A protein surface crowded with carboxylates is difficult to cover. Aspartate and glutamate hold water tightly, and a partner that displaces it must offer hydrogen bonds or opposite charges in return, while also fitting whatever nonpolar side chains lie between them. The site considered here, a set of strands and an adjoining acidic loop, poses this problem. It belongs to the phosphocarrier protein HPr from a bacterium of the Terrabacteria group, and the binder is a nanobody of 123 residues.

Target sequence: MYTEKIVIKNKTGLHARPASELVELSSKFQSEIILMVEDDDEVNAKSIISVLSGGIMPDTEVLLQVEGTDEKEAGAALSEFLHNLPD

Starting nanobody sequence: EVQVVESGGGLVQPGGSLRLSCAASGFTSRERYLRMAWYRQAPGNQHERVAIITLLDRIDYPDSVKGRFTISRDNAKNTGYLQMNSLKSEDTAVYYCARPRPGARGLDDFAYWGQGTQVTVSS

Modelled complex:
């Protein structure tokens, strides 16, 4: 399983365009892609409803968890995206 | 089935050290990262949380053990640890490892507990 702690640094968090872009990117991979938050909340990165409901604001720390046959490739792609979120 | 087993307890003199282990099984790969805690209970007392490590590896201790106890874990091995230094007679208790159900939101909301391991601090 690929794991990485990431702090969300963009101005809007995972809302609006960043949320839709996360879902689009995540959906290209076979792996399950989860963003975990402090109170053990899971955000499914392939579900726009889950991402928007997750309430991931600027400066939120998340645990990226990627598990599947393509987890290394998906993890690298998601890590790059999350570290370089657009505003 | 999720199981939690504590070990490493024993009899030690004041000022001594012990390292407790918490072996867990039956968790999925993702569940291994969920928070875990150590609790203790002495006879006639309510149980007390003495250490917690959260999903994001944030750690907290009550003042009674801060500076003397250290929680750690190895998520790949699904094993937690409690290093107890400078032990005092008031640390005498049964020590329990606690793990949550997925999605449990309360910081003290734990579903899986081990049998406990006795720690006795006596001269």
């Amino acid at each position: 399983m690929y794991t990485e702690k990431i702090v969300i640094k963009n101005k809007t968090g995972l809302h609006a365009r960043p949320a839709s872009e996360l879902v689009e990117l995540s959906s290209k991979f076979q792996s399950e892609i989860i963003l975990m938050v402090e109170d053990d909340d899971e955000v499914n990165a392939k579900s726009i409803i889950s991402v928007l409901s997750g309430g991931i604001m600027p400066d939120t720390e998340v645990l990226l968890q990627v598990e599947g046959t393509d987890e290394k490739e998906a993890g690298a792609a998601l890590s790059e995206f999350l570290h370089n979120l657009p505003d | 089935e999720v199981q939690v087993v504590e070990s490493g307890g024993g009899l030690v003199q004041p000022g001594g050290s012990l390292r407790l282990s918490c072996a867990a099984s039956g968790f999925t790969s993702r569940e291994r990262y969920l928070r875990m805690a150590w609790y203790r209970q002495a006879p006639g007392n309510q149980h007390e949380r003495v250490a917690i490590i959260t999903l994001l590896d944030r750690i907290d201790y009550p003042d009674s053990v801060k500076g003397r106890f250290t929680i750690s874990r190895d998520n790949a091995k699904n094993t937690g640890y409690l290093q107890m230094n400078s032990l005092k007679s008031e640390d005498t208790a049964v020590y329990y490892c606690a793990r949550p159900r997925p999605g449990a939101r309360g910081l003290d909301d734990f579903a899986y507990w081990g049998q406990g391991t006795q720690v006795t601090v006596s001269s």

All structures and outcomes described here are computed predictions, and none has been measured. Each design is made by editing the best sequence so far, called the baseline. The edits fall in the nanobody's recognition loops, CDR1, CDR2 and CDR3, and residues are numbered sequentially along each chain rather than by an antibody convention.

The first design makes the CDR2 edit Leu56Asp. The starting nanobody has no reliable placement on HPr, so the leucine has no assignable contacts. If Leu56Asp is engineered into this binder, the target is predicted to find it a looser partner. The placement remains uncertain, although an added carboxylate would plausibly be unwelcome on an acidic target.

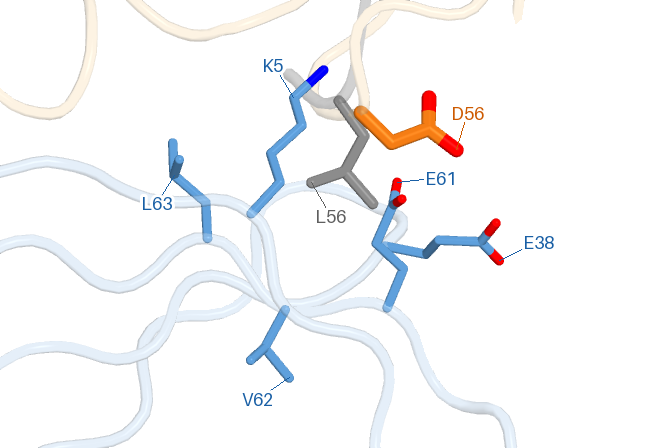
Leu56Asp, with the old side chain in gray, the new one in orange, and target residues including Lys5, Glu38 and Glu61 in blue. Each close-up shows one of several predicted models, with close polar atoms joined by dashes; the discussion ignores those that don't recur across predictions.

The next design combines Arg30Asn, Leu55Phe, Arg58Gly and Gly103Tyr, again at positions without defined partners. Their modelled effect on binding is to weaken it. No dependable pose emerges to explain why, and the starting sequence remains the baseline.

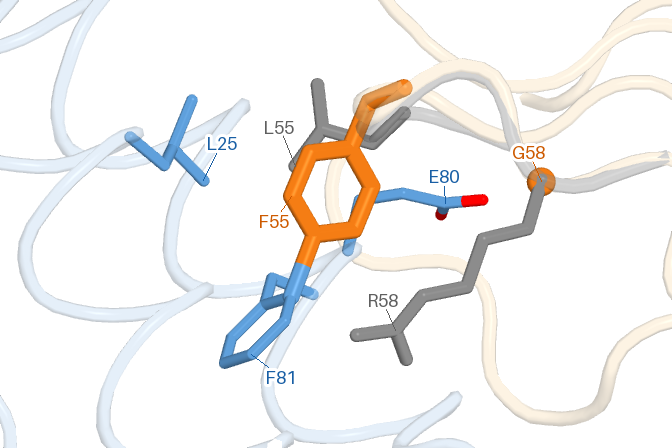
Leu55Phe and Arg58Gly near target Leu25, Glu80 and Phe81, with the old binder laid onto the new pose.

Leu34Tyr replaces a CDR1 leucine whose contacts are likewise unknown. With this edit, the binder is expected to bind far more tightly. The complex now has a defined pose, in which Tyr34 lies against target Met36 and Asp40 and hydrogen-bonds to Glu42. Tyrosine probably suits this mixed patch because its ring can cover the methionine while its hydroxyl satisfies a carboxylate. The design becomes the baseline.

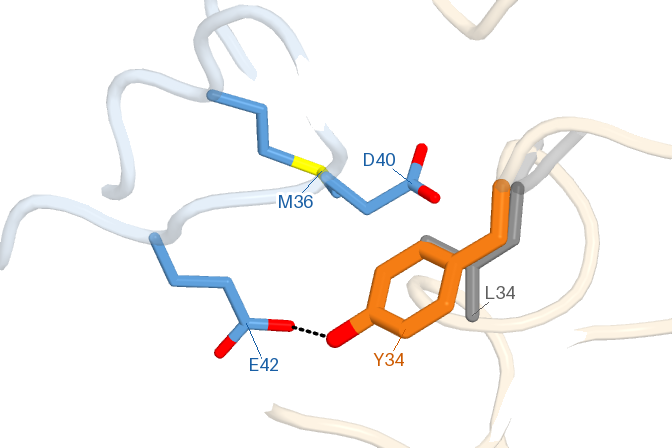
Leu34Tyr with target Met36, Asp40 and Glu42.

Arg30His, Tyr33Arg, Leu55Val and Arg58Gln are then made together. In the baseline, Arg30 forms salt bridges with target Glu32 and Glu42, and Arg58 with Glu38 and Glu61. Tyr33 rests on target Met1 and Leu63, and Leu55 on Met36 and Leu63. This variant's predicted affinity sinks far below the baseline's. Its pose is unresolved, perhaps because charge pairing and nonpolar packing are disturbed at once.

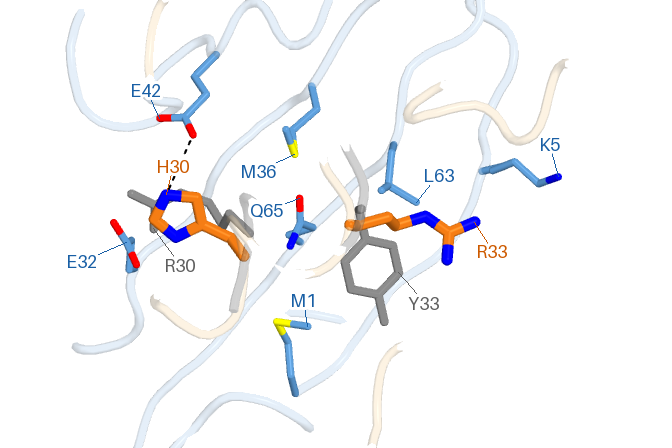
Arg30His and Tyr33Arg among target residues including Met1, Glu32, Glu42 and Leu63.

In CDR3, Pro100Asn replaces a proline that only grazes target Asp40. Compared with the baseline, the binder carrying it shows a large computed loss of affinity. It can no longer be placed reliably. So slight a contact does not explain the loss, and the proline's rigid ring may matter mainly for the shape of the loop.

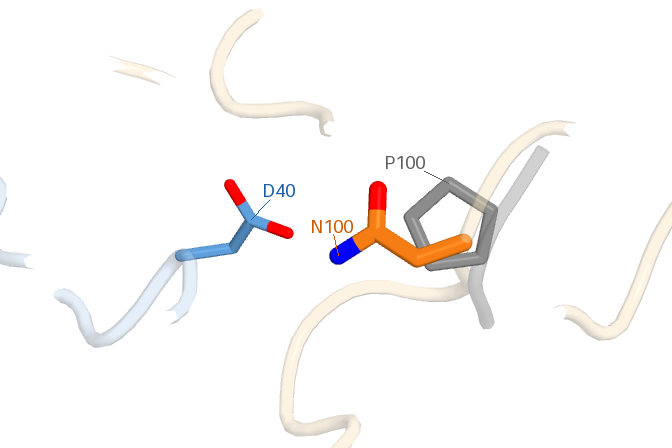
Pro100Asn beside target Asp40, with the variant laid onto the earlier pose.

Arg30Phe exchanges the arginine that pairs with target Glu32 and Glu42, and also leans on Ile34 and Gln65, for an aromatic residue. The edit is predicted to hurt binding severely. No settled pose remains, which suggests that in this baseline a ring alone cannot make up for the lost salt bridges.

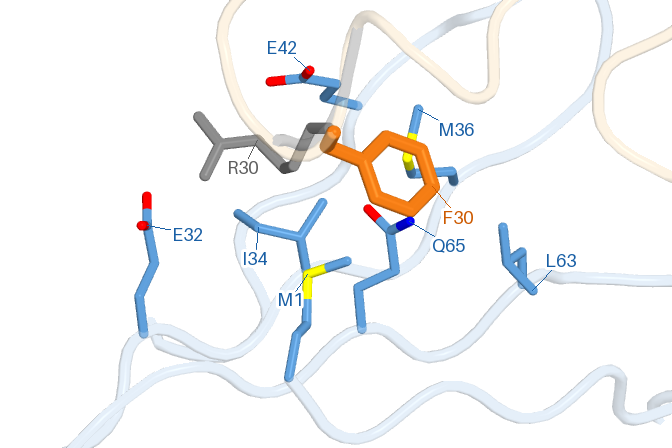
Arg30Phe superimposed on the earlier pose, near target Glu32, Ile34, Glu42 and Gln65.

Leu107Asp alters a CDR3 residue in marginal contact with target Asp39. If it is built into the binder, the target is expected to find an essentially unchanged partner. The new carboxylate sits near the like charge of Asp39, but water may screen the repulsion at this edge of the interface. The edit is not kept.

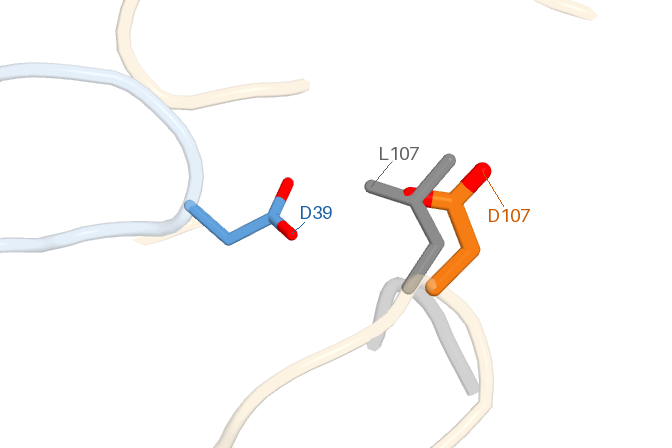
Leu107Asp beside target Asp39.

Leu56Glu replaces a leucine that now lies against target Lys5, Glu38 and Glu61. What this does to predicted binding is weaken it greatly. The pose becomes indeterminate. A likely cause is that a carboxylate between two target glutamates costs more than the nearby lysine can repay, in keeping with the earlier aspartate result.

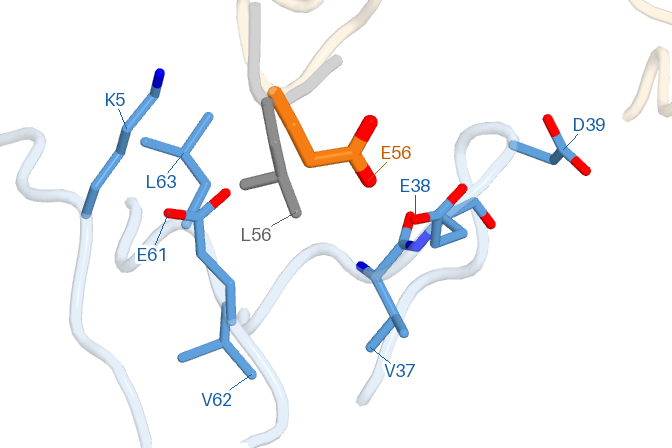
Leu56Glu among target residues including Lys5, Glu38 and Glu61.

Arg30Gly removes the whole side chain that reaches target Glu32, Ile34, Glu42 and Gln65. With glycine here, the binder is expected to bind much less tightly. Its position on HPr is uncertain, presumably because glycine supplies neither charge nor packing and may also loosen CDR1.

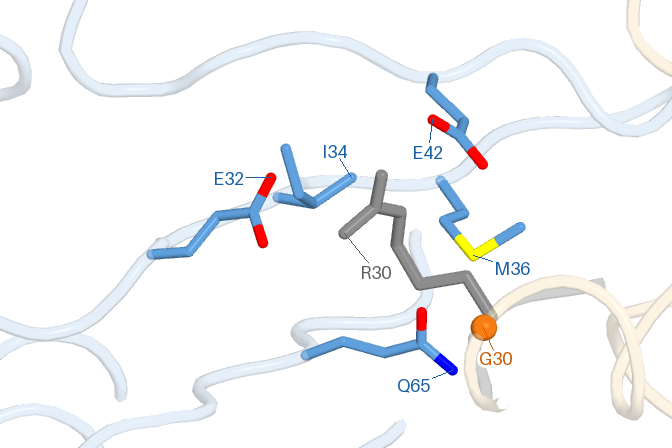
Arg30Gly laid onto the earlier pose, with target Glu32, Ile34, Met36, Glu42 and Gln65.

Another design joins Arg30Pro, Tyr33Asn, Leu56Ala and Arg105Leu. The original arginines pair with target Glu32 and Glu42 and with Asp41, respectively, while the tyrosine covers Met1 and Leu63 and the leucine meets Lys5, Glu38 and Glu61. The variant's affinity probably falls far below that of the baseline. It has no trustworthy pose. Lost positive charge and reduced packing could both contribute, and no single edit can be blamed.

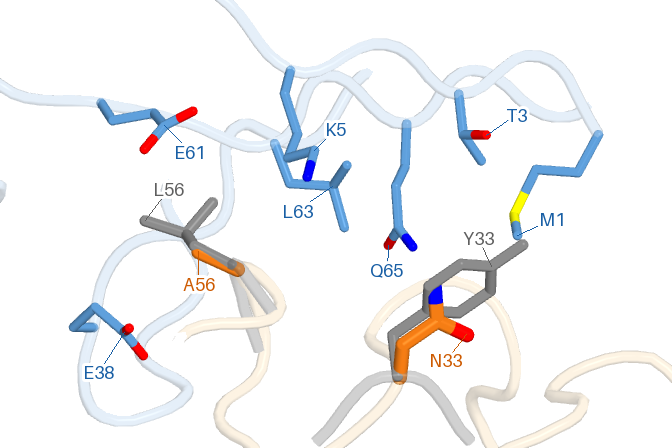
Leu56Ala and Tyr33Asn laid onto the earlier pose, near target Met1, Lys5, Glu38, Glu61 and Leu63.

Arg30Tyr puts a phenol in place of the arginine bridging target Glu32 and Glu42. Relative to the baseline, this binder shows a steep loss of predicted affinity. The complex is again poorly defined, and a hydroxyl appears to be no substitute for positive charge near these glutamates.

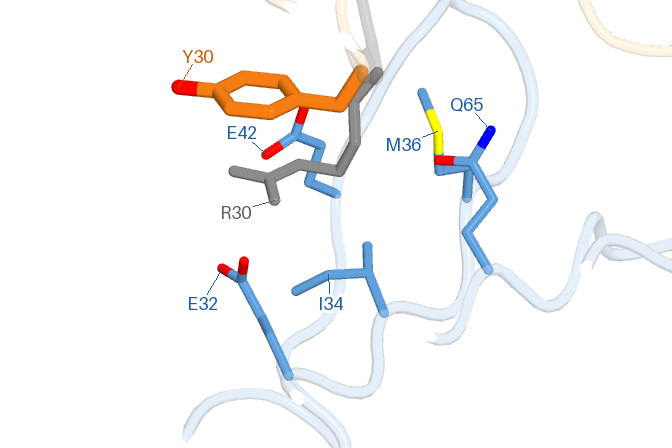
Arg30Tyr superimposed on the earlier pose, near target Glu32, Ile34 and Glu42.

Arg35Lys edits a CDR1 residue that engages target Asp40 through packing, a salt bridge and a backbone hydrogen bond. The change helps binding in the model. Lys35 keeps these interactions and adds a salt bridge to target Asp39, while backbone hydrogen bonds appear from binder Leu56 to target Glu38 and from binder Gly106 to target Asp39. The smaller cation may let the acidic loop settle closer. This design, with Tyr34 and Lys35, becomes the baseline.

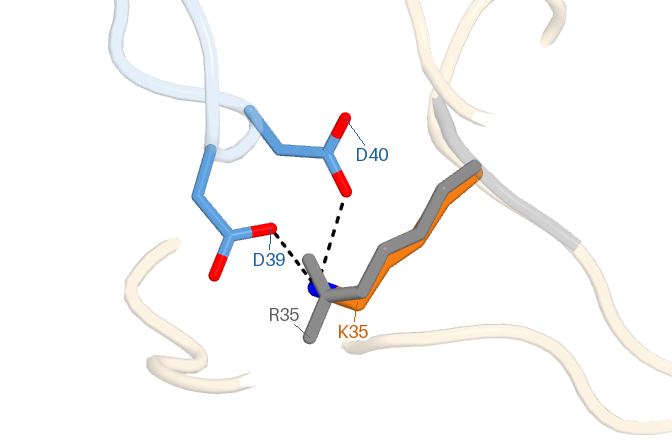
Arg35Lys with target Asp39 and Asp40.

Leu55Pro replaces a CDR2 leucine now resting on target Met36 and Val37. If this edit is introduced alone, HPr is predicted to find the nanobody a looser partner. Pro55 contacts target Met36 and Asp40, and its neighbours shift. Binder Arg30 trades target Met36 for Gln65, and binder Leu56 gains packing against Lys5 and Val62 but loses its backbone hydrogen bond to Glu38. That lost bond may outweigh the gains.

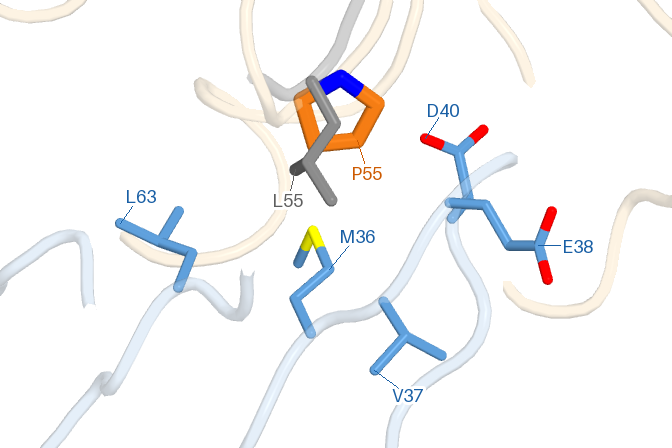
Leu55Pro among target residues including Met36, Val37 and Asp40.

Lys35His changes the residue that pairs with target Asp39 and Asp40. Its computed effect is to weaken binding sharply. No reliable pose survives. Histidine is shorter than lysine or arginine and mostly uncharged at neutral pH, so it probably cannot hold the acidic loop as they do.

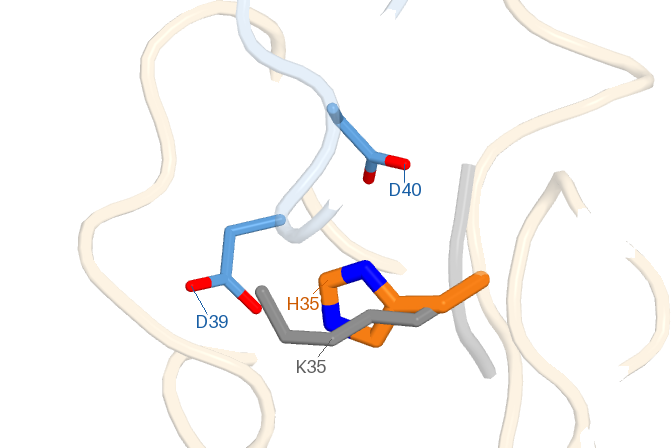
Lys35His with target Asp39 and Asp40.

Arg30Ser, Glu31Arg, Tyr33Ile and Tyr34His together rework CDR1. Binder Glu31 has no consistent partner, but Arg30 bridges target Glu32 and Glu42, Tyr33 covers Met1, Thr3 and Leu63, and Tyr34 meets Met36, Asp40 and Glu42. With these edits, the binder is expected to bind far less tightly. Its placement is lost, and the arginine added at position 31 apparently cannot compensate for changes to three contacting side chains.

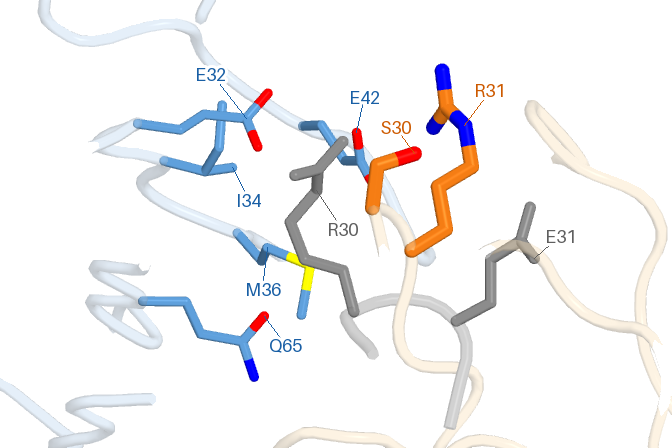
Arg30Ser and Glu31Arg laid onto the earlier pose, near target Glu32, Ile34 and Glu42.

Pro100Asn recurs on the Lys35 baseline, where the proline still just brushes target Asp40. The variant's predicted affinity drops far below the baseline's. Asn100 hydrogen-bonds to Asp40, but binder Lys35 loses its salt bridge to that residue and binder Thr54 its hydrogen bond to target Glu38, alongside some shifts in packing. The asparagine may compete for the aspartate or reshape CDR3, so that one new bond comes at the expense of others.

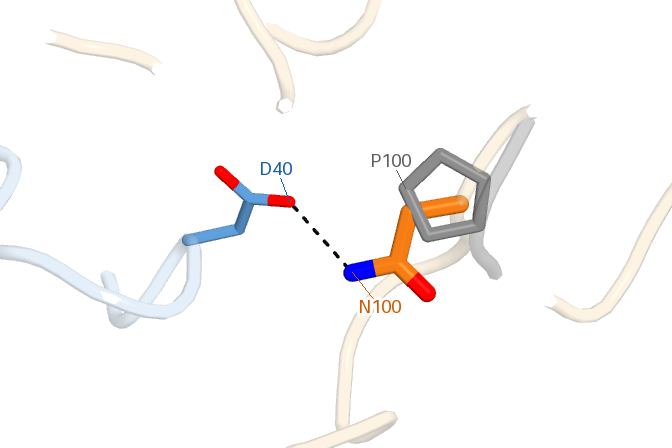
Pro100Asn with target Asp40.

Arg30Glu reverses the charge of a residue that pairs with target Glu32 and Glu42 and lies across Ile34 and Met36. Against the baseline, this binder shows a large modelled loss of affinity. The pose is undefined, and repulsion from the two target glutamates is the simplest interpretation.

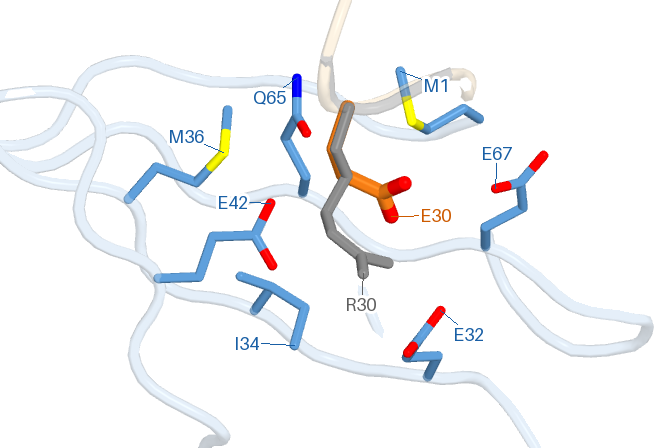
Arg30Glu laid onto the earlier pose, near target Glu32, Ile34, Glu42 and Glu67.

Ser29Lys, Arg30Phe, Leu55Pro and Pro102Lys are next made together. Ser29 touches target Met1 and hydrogen-bonds to Glu67, Arg30 bridges Glu32 and Glu42, Leu55 rests on Met36 and Val37, and Pro102 has no lasting target contact. The combination is predicted to help binding, and it becomes the baseline.

Lys29 now forms a salt bridge with target Glu67 and Lys102 with target Glu42, while Phe30 spreads over target Met1, Glu32, Ile34, Gln65 and Glu67. Pro55 meets target Met36 and Asp40, and this time binder Leu56 gains its extra packing without losing the backbone bond to Glu38. Arg30Phe and Leu55Pro were each unfavorable alone, so their effects seem to depend on context. The lysines may take over charge pairing and free position 30 for packing, although no design isolates their contribution.

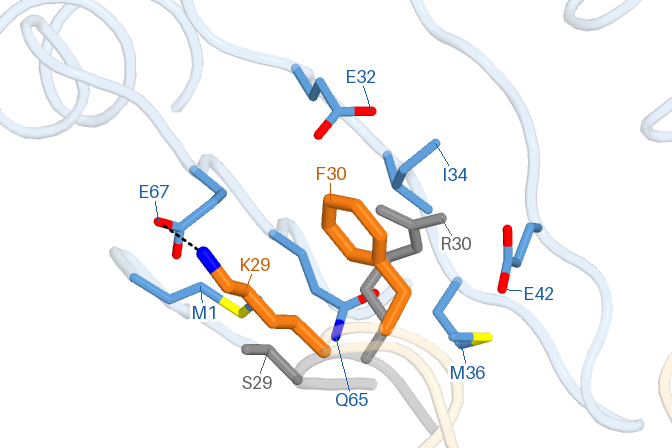
Arg30Phe and Ser29Lys among target residues including Met1, Glu32, Ile34, Gln65 and Glu67.

Ala104Arg lengthens a CDR3 side chain that scarcely reaches target Asp39. If it is engineered into the binder, the target is expected to find it much the same partner. The arginine also makes only glancing contact with Asp39, suggesting that extra positive charge achieves little unless it is positioned to pair. The edit is not carried forward.

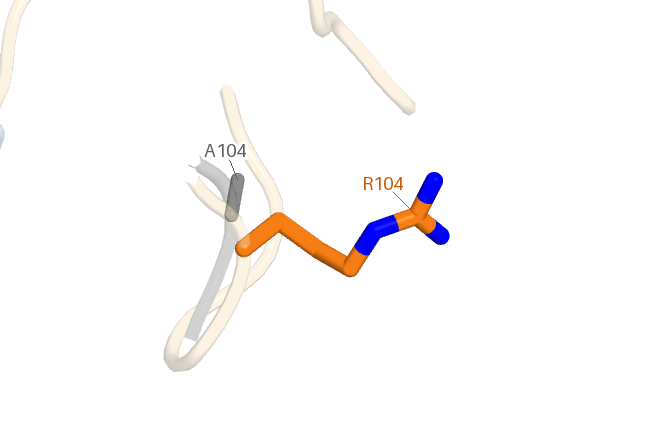
Ala104Arg, with no target residue close enough to be drawn.

The best design overall therefore carries Ser29Lys, Arg30Phe, Leu34Tyr, Arg35Lys, Leu55Pro and Pro102Lys. It has a confidently modelled interface and is predicted to bind far more tightly than the starting nanobody.

Final sequence: EVQVVESGGGLVQPGGSLRLSCAASGFTKFERYYKMAWYRQAPGNQHERVAIITPLDRIDYPDSVKGRFTISRDNAKNTGYLQMNSLKSEDTAVYYCARPRKGARGLDDFAYWGQGTQVTVSS

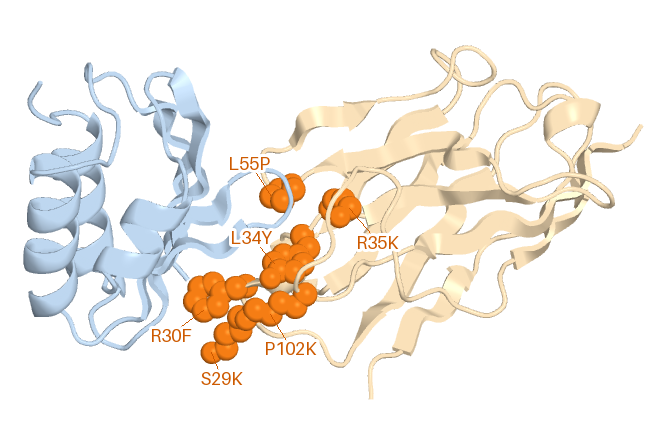
The final complex, with the target in pale blue, the binder in pale orange, and side chains that differ from the start as orange spheres.

The predictions favor a binder that covers the nonpolar patches of HPr and sets positive charges directly against the surrounding carboxylates. The clearest individual evidence is for tyrosine at binder position 34, spanning target Met36 and Glu42, and lysine at 35, pairing with target Asp39 and Asp40. Binder Tyr33 and Leu56 provide packing around target Leu63, and Pro100 appears to support the arrangement at the acidic loop. Position 30 favors arginine when edited alone, but accepts phenylalanine in the design where Lys29 and Lys102 reach target Glu67 and Glu42. Binder Asp57, Arg58 and Arg105 add salt bridges to target Lys5, Glu61 and Asp41, respectively, and hydrogen bonds from binder Thr54, Leu56 and Gly106 secure target Glu38 and Asp39.

The same predictions argue against acidic residues at binder positions 30 and 56, histidine at 35, asparagine at 100, and the removal of a paired cation when nothing replaces its charge. Charges added at the rim, at 104 or 107, make little predicted difference. The favored design puts its cations within reach of specific carboxylates and keeps its backbone hydrogen bonds to the acidic loop intact.